The target is a polymer-forming cytoskeletal protein from Chloroflexota.

Target sequence: MVDVIDSPASDRIENVIGPTATFIGELKCDGGVRVDGVFQGTLETMGNIIIGETAKVAADIVGRNISISGAVKGNINAMGRLEILSTGIVWGDIEVASFLIDEGGVFSGRSEMPVEFEPLLLAGEKEPQRLTEGRDDEHEGEDVAIT

Starting minibinder sequence: REPRVFYERFGDLEMRLTVNPDGRSVLEVNLSAPPGPEDARRIAAMAALQDAMVREYLAAARQ

Co-folded model of the target and the binder:
Amino acid sequence: MVDVIDSPASDRIENVIGPTATFIGELKCDGGVRVDGVFQGTLETMGNIIIGETAKVAADIVGRNISISGAVKGNINAMGRLEILSTGIVWGDIEVASFLIDEGGVFSGRSEMPVEFEPLLLAGEKEPQRLTEGRDDEHEGEDVAIT
Amino acid sequence: REPRVFYERFGDLEMRLTVNPDGRSVLEVNLSAPPGPEDARRIAAMAALQDAMVREYLAAARQ
């Protein structure tokens, strides 16, 4: 089954856990989800997930693009991009197609990027194409040294 | 062929990025105390490196 629903209109927020709410359980849906309160359990959607600054989440999370400004503890699977914003804190294991942490964001745990998850995007990006050994706390340069 | 390993330890922050020859990568970040601004910067840089290494692999495979 192939659904091409990755447009801004189709990923509008369907479910909101507000800042004073506490949700414990499983939430499964197809659209976007925003969490600003306490969430415990399992959060699974085919859409995008936004974890707001006031959120405290202890859950396994599955979504397309996931944006985290609050606190999350658990396992995260992002079919697209996981972005930890400058106020975000994530503890746990993640598997993502693309991973970005804004300066200030905190991650502790294990981040695995499998190659087959990559949305194919680019060719010809040369500057970082040959990171060689030697980045093991030794130095910085145009060329990454060999370990 | 051996995995490429990037390792950094700075105070209560310890990080290891392992990039396998098949392109799969794993970043491990161990933080045993509340992070300061420098810890956050180092973590963000290592995550950016993980992403860049995957892009490098894909670019090389295109050739």

All structures and changes in binding described here are computed predictions, and none has been measured.

## Variant 1

Q: The binder's third-strand Val29 rests against target Phe107 and Ser108 and hydrogen-bonds with Ser108 and Gly109. Its helix residue Gln50 hydrogen-bonds to target Ser111 and touches Met113. How does p.Val29Leu/p.Gln50Asp compare with the starting design, the first parent sequence?

A: It ranks far lower, and the complex cannot be modelled reliably. Leucine favors strands less than valine does, and aspartate may be too short to reach Ser111. Either could be responsible.

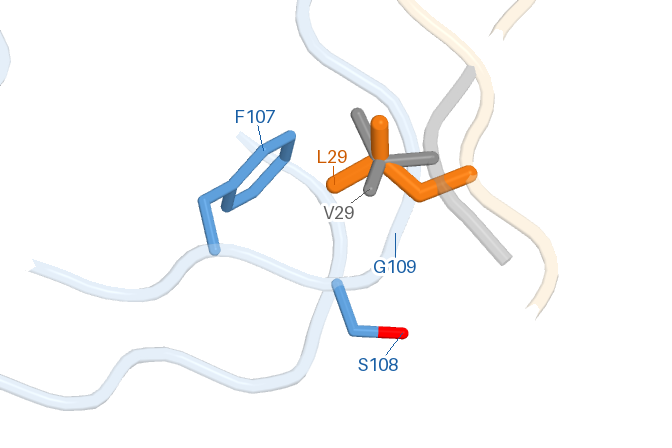
Binder substitution p.Val29Leu near target Phe107, Ser108 and Gly109, with the old side chain gray, the new one orange and target residues blue. Here and below, any dashes link polar atoms that lie close in one sampled model; some don't hold up in repeat predictions, and the text doesn't count them.

## Variant 2

Q: Arg62, at the end of the binder's helix, has no lasting contact with the target. What does p.Arg62Lys do?

A: The rank is essentially unchanged, and the parent sequence stays. The binder shifts, but lysine finds no steady partner either. Keeping the positive charge at a position outside the interface probably alters little.

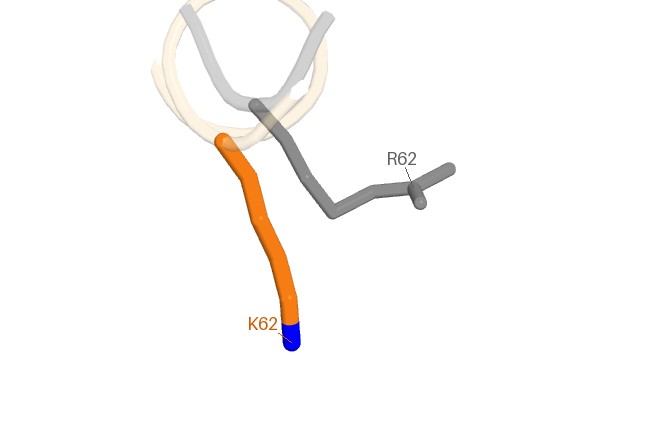
Binder substitution p.Arg62Lys, with no target residue near enough to draw.

## Variant 3

Q: The binder's last residue, Gln63, makes no consistent target contact. How does p.Gln63Arg fare?

A: It ranks about level with the parent sequence and is not kept. Arginine also forms no persistent contact, so the added charge presumably faces solvent.

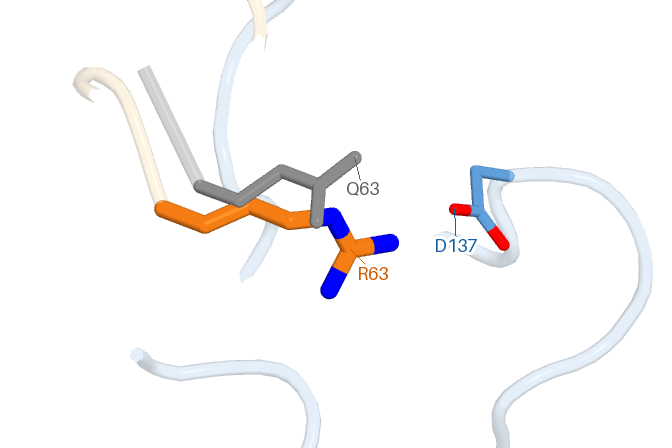
Binder substitution p.Gln63Arg, shown with target Asp137.

## Variant 4

Q: Binder Gln50 hydrogen-bonds to both the backbone and side chain of target Ser111, while lying against Met113. What follows from p.Gln50Met alone?

A: The variant ranks much lower, with no dependable placement on the target. Methionine has similar length but lacks the amide. Together with the earlier aspartate, this suggests that the position needs both glutamine's reach and its hydrogen bonding.

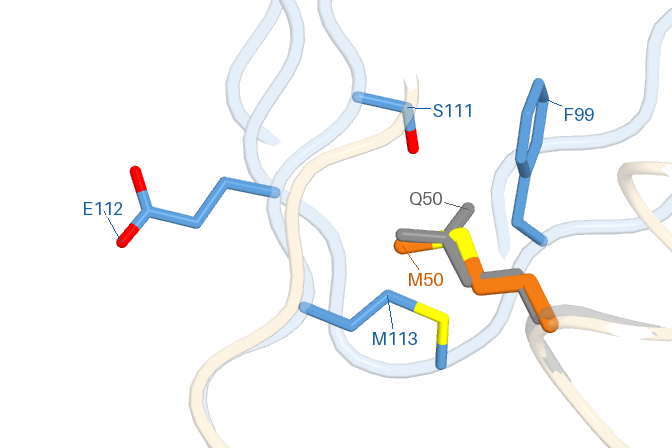
Binder substitution p.Gln50Met near target Phe99, Ser111, Glu112 and Met113.

## Variant 5

Q: Neither Glu8, in the binder's first strand, nor Arg62, in its helix, regularly touches the target. Where does p.Glu8Trp/p.Arg62Ile rank?

A: Far lower than the parent sequence, and the binding arrangement becomes uncertain. The contacts do not explain this. Replacing two charged residues with hydrophobic ones may disturb the binder itself, but their effects cannot be separated.

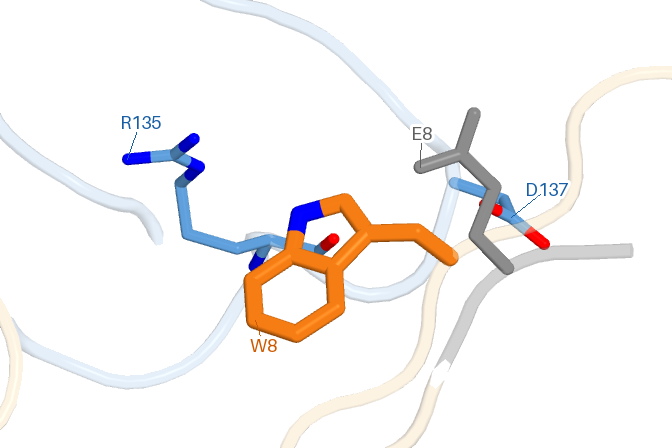
Binder substitution p.Glu8Trp, shown with target Arg135 and Asp137.

## Variant 6

Q: On the binder's helix, Ala47 nestles against target Phe99 and Ile101, while Glu56 has no stable partner on the target. What is the result of p.Ala47Ser/p.Glu56Gln?

A: The design ranks much lower and yields no trustworthy complex. A hydroxyl may be poorly suited to the space beside two hydrophobic side chains, and serine favors helices less than alanine does. The lost charge at position 56 could also contribute.

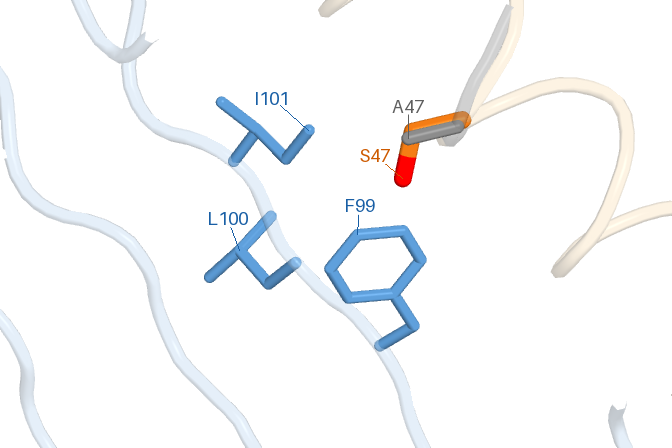
Binder substitution p.Ala47Ser near target Phe99, Leu100 and Ile101.

## Variant 7

Q: Binder Leu27, in the third strand, pairs backbone to backbone with target Ser111. Arg55, in the helix, makes no sustained target contact. How does p.Leu27Ala/p.Arg55Glu compare?

A: It ranks far lower, leaving the binder's position unresolved. Alanine can make the same backbone bond, so leucine's side chain may help hold the strand in shape. The charge reversal at position 55 is another possible cause.

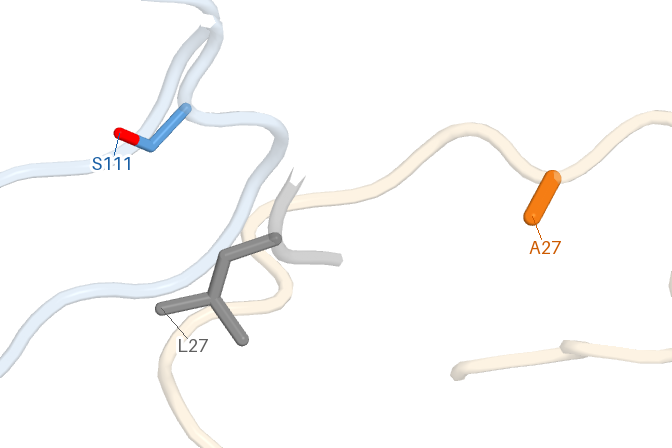
Binder substitution p.Leu27Ala beside target Ser111.

## Variant 8

Q: Val5, in the binder's first strand, and Met53, in its helix, both lack lasting target contacts. What happens with p.Val5Trp/p.Met53Asp?

A: This pair ranks much lower, and no reliable complex emerges. No lost contact accounts for the drop. A bulky ring on the strand or an aspartate within the helix might unsettle the binder's fold.

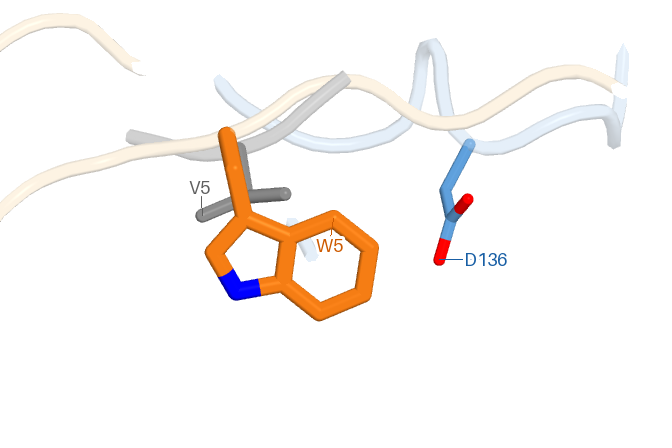
Binder substitution p.Val5Trp, shown with target Asp136.

## Variant 9

Q: The binder's helix neighbors Ala52 and Met53 do not consistently reach the target. How does p.Ala52Trp/p.Met53Tyr fare?

A: It ranks lower, with a placement too uncertain to reveal new contacts. Two adjacent aromatic rings may crowd the binder, though the interface offers no clear explanation.

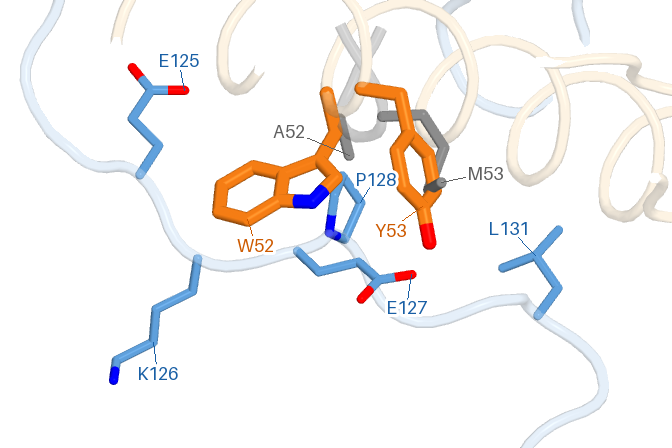
Binder substitutions p.Ala52Trp/p.Met53Tyr, shown with target Glu125, Lys126, Glu127, Pro128 and Leu131.

## Variant 10

Q: Phe6 lies in the binder's first strand, without a steady target contact. What does p.Phe6Asp do?

A: The variant ranks lower. Aspartate gains no regular contact, the binder shifts, and the salt bridge from binder Arg41 to target Glu103 disappears. The effect appears indirect, perhaps because the aromatic ring supports the fold that positions the helix.

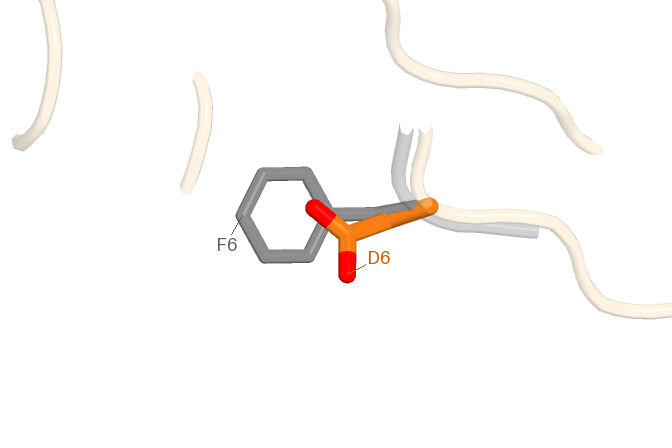
Binder substitution p.Phe6Asp, with no target residue within drawing range.

## Variant 11

Q: Binder Leu27 shares a backbone hydrogen bond with target Ser111, while helix residue Leu49 has no persistent target contact. Where does p.Leu27Tyr/p.Leu49Val rank?

A: It ranks far lower, and the model cannot place it with confidence. Both a smaller and a larger residue at position 27 have now accompanied steep drops, hinting that leucine's size matters. Neither is tested alone, however, and valine at 49 may weaken the helix.

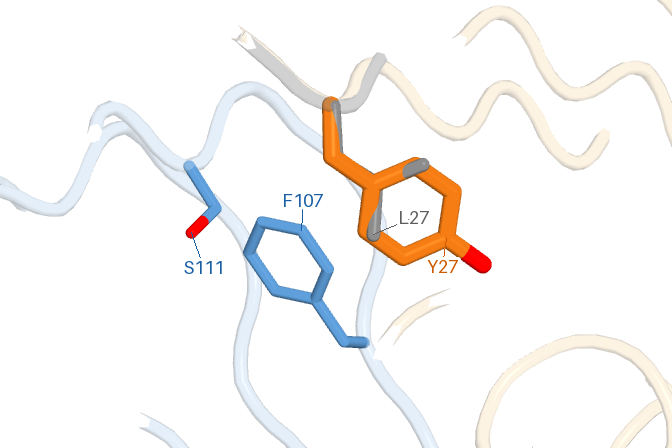
Binder substitution p.Leu27Tyr near target Phe107 and Ser111.

## Variant 12

Q: Binder Val29 touches target Phe107 and Ser108, and its backbone hydrogen-bonds to Ser108 and Gly109. What follows from p.Val29Pro?

A: The design ranks much lower and has no well-defined position on the target. Proline lacks a backbone NH and restricts the chain's shape, so it probably disrupts the pairing of binder and target strands.

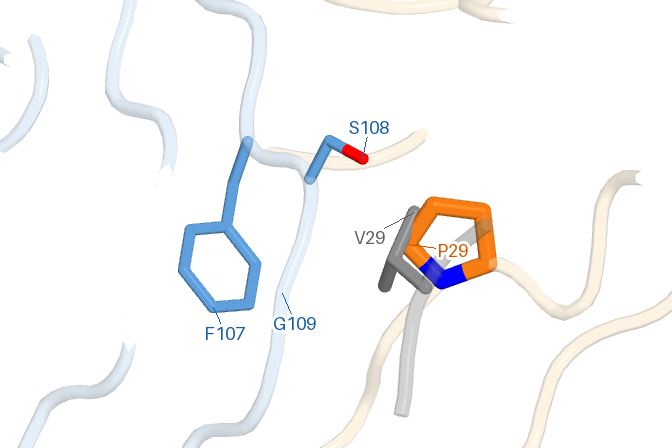
Binder substitution p.Val29Pro near target Phe107, Ser108 and Gly109.

## Variant 13

Q: Val54, on the binder's helix, lies against target Met113. How does p.Val54His compare?

A: It ranks far higher and becomes the parent sequence. Histidine keeps the Met113 contact, reaches target Val115 and hydrogen-bonds to the backbone of Pro114. The binder shifts, and its Asp51 now touches target Phe99. A ring that offers both a flat surface and polar nitrogens seems well suited to this loop, where hydrophobic side chains sit beside accessible backbone.

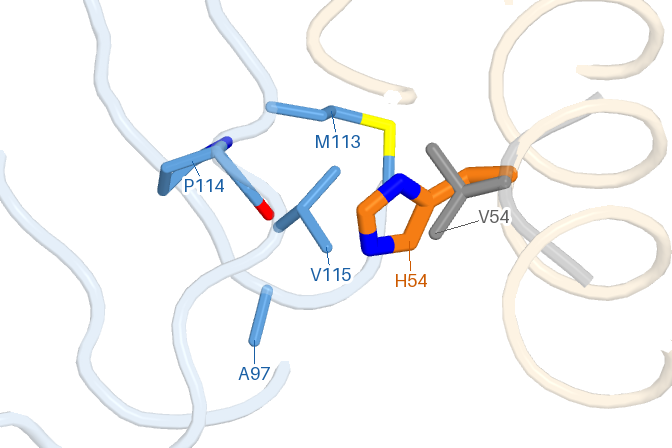
Binder substitution p.Val54His near target Ala97, Met113, Pro114 and Val115.

## Variant 14

Q: Ser25, in the binder's third strand, pairs with the backbone of target Met113. What does p.Ser25Phe do to the new parent sequence?

A: It ranks lower and is set aside. The backbone bond survives, but the binder shifts. Its Leu31 and Asp51 gain contacts with target Ser108 and Met113, respectively, while its Tyr57 loses target Val115. The large ring may displace the helix from the loop, at a cost the new contacts do not repay.

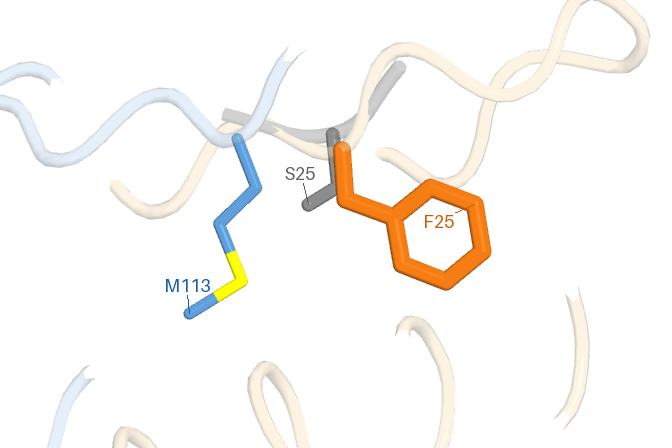
Binder substitution p.Ser25Phe beside target Met113.

## Variant 15

Q: On the binder's helix, Ala44 touches target Ile101. Asp51 hydrogen-bonds to target Ser98 and the backbone of Phe99, and also rests against Phe99. How does p.Ala44Arg/p.Asp51Glu fare?

A: The pair ranks higher, and both substitutions enter the parent sequence. Arg44 hydrogen-bonds to the Ile101 backbone and lies along Ile101, Asp102 and Glu103. Glu51 retains both hydrogen bonds but now leans on Ser98 instead of Phe99, and binder Ala40 loses contact with target Gly104. A long, positive side chain plausibly suits this acidic loop, and glutamate favors helices more than aspartate does. The gain cannot be assigned to either alone.

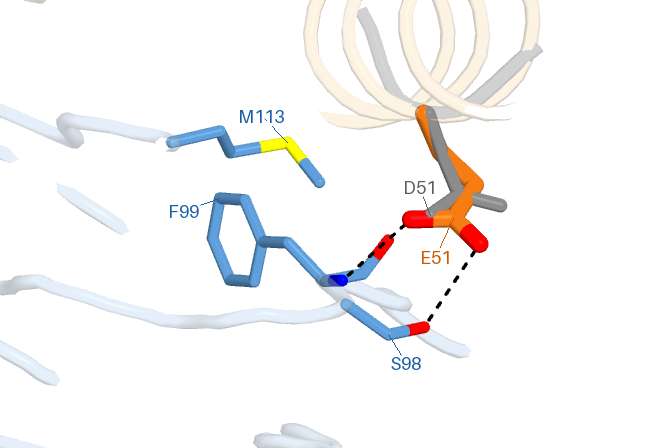
Binder substitution p.Asp51Glu near target Ser98, Phe99 and Met113.

## Variant 16

Q: Binder Arg44 now spans target Ile101, Asp102 and Glu103 and hydrogen-bonds to the Ile101 backbone. What is the result of p.Arg44Gly?

A: It ranks far lower, so arginine stays. Glycine only grazes Ile101, and the hydrogen bond and loop contacts vanish. A side chain here appears important, although glycine may also loosen the helix, so this does not establish arginine's advantage over alanine.

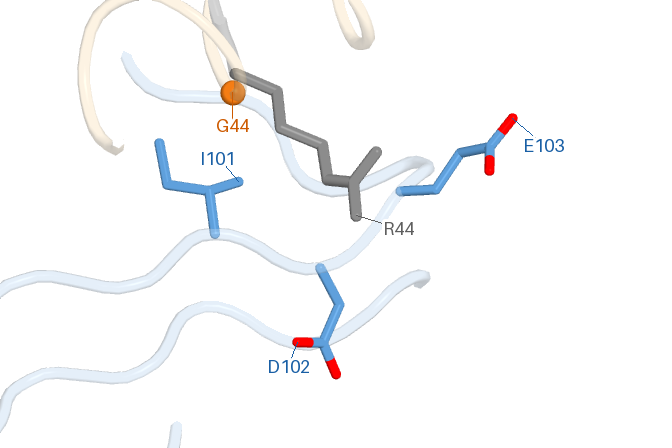
Binder substitution p.Arg44Gly near target Ile101, Asp102 and Glu103.

## Variant 17

Q: Binder Val29 sits against target Phe107 and Ser108, with backbone bonds to Ser108 and Gly109. Helix residue Ala40 just brushes target Gly105 and Val106. Where does p.Val29Ile/p.Ala40Val rank?

A: Much lower than the parent sequence, with no dependable model of the complex. Both substitutions add bulk where space may be tight, and either could be the cause. All three replacements of Val29 accompany large drops, suggesting a close fit, though only proline is tested alone.

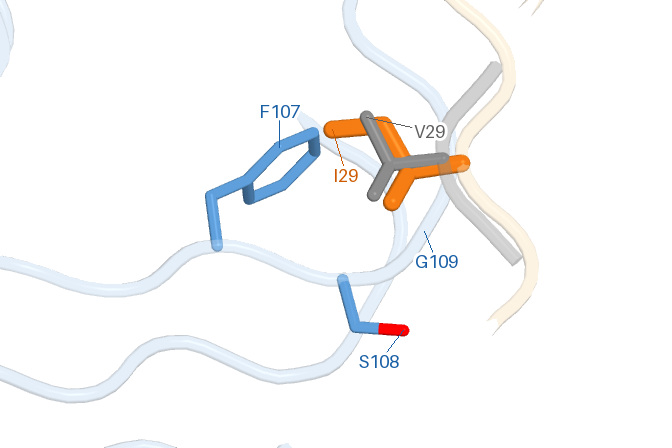
Binder substitution p.Val29Ile near target Phe107, Ser108 and Gly109.

## Variant 18

Q: Asn30, in the binder's third strand, has only glancing contact with target Ser108. What does p.Asn30Thr do?

A: It ranks about the same and is not adopted. The binder shifts, but threonine meets Ser108 just as lightly. This peripheral position seems to accept either small polar residue.

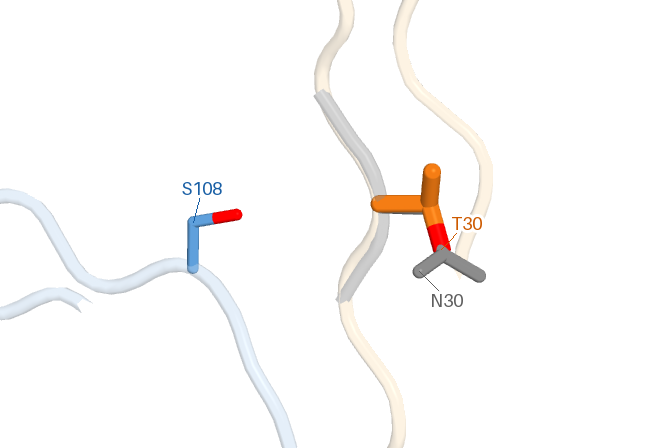
Binder substitution p.Asn30Thr beside target Ser108.

## The resulting design

The best design carries p.Ala44Arg/p.Asp51Glu/p.Val54His. It ranks far higher than the starting design, and its interface is predicted with confidence.

Final sequence: REPRVFYERFGDLEMRLTVNPDGRSVLEVNLSAPPGPEDARRIRAMAALQEAMHREYLAAARQ

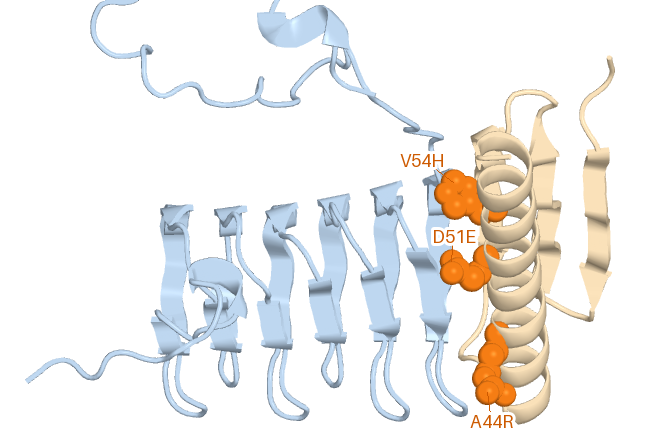
The final complex, with the target pale blue, the binder pale orange and the side chains of p.Ala44Arg/p.Asp51Glu/p.Val54His as orange spheres.

## What the predictions favor

The predictions favor a binder that pairs a strand with the target's edge and lays a helix alongside. Binder Ser25, Leu27 and Val29 bond to the backbone of target Met113, Ser111 and Gly109, respectively. A small residue at 25, leucine at 27 and valine at 29 are the best-supported choices. On the same strand, Val26 touches target Arg110 and Glu112, while Arg24 and Glu28 form salt bridges with Glu112 and Arg110.

Along the helix, the models favor a long, positive residue at 44 beside target Ile101 to Glu103, and a small nonpolar one at 47 against Phe99 and Ile101. Glutamine at 50 bonds to Ser111, and an acidic residue at 51 bonds to Ser98 and the Phe99 backbone. Histidine at 54 gives the clearest single gain, although it retains only its Met113 contact in the final model. Binder Pro35, Ile43, Tyr57 and Leu58 add hydrophobic contacts with target Val106, Phe107, Val115 and Phe117, respectively.

The predictions argue against proline in the pairing strand, a bulky ring at 25, glycine at 44 and loss of the amide at 50. Drastic substitutions away from the interface, such as aspartate for Phe6, can also lower the rank, while mild polar swaps at 30, 62 and 63 make little difference.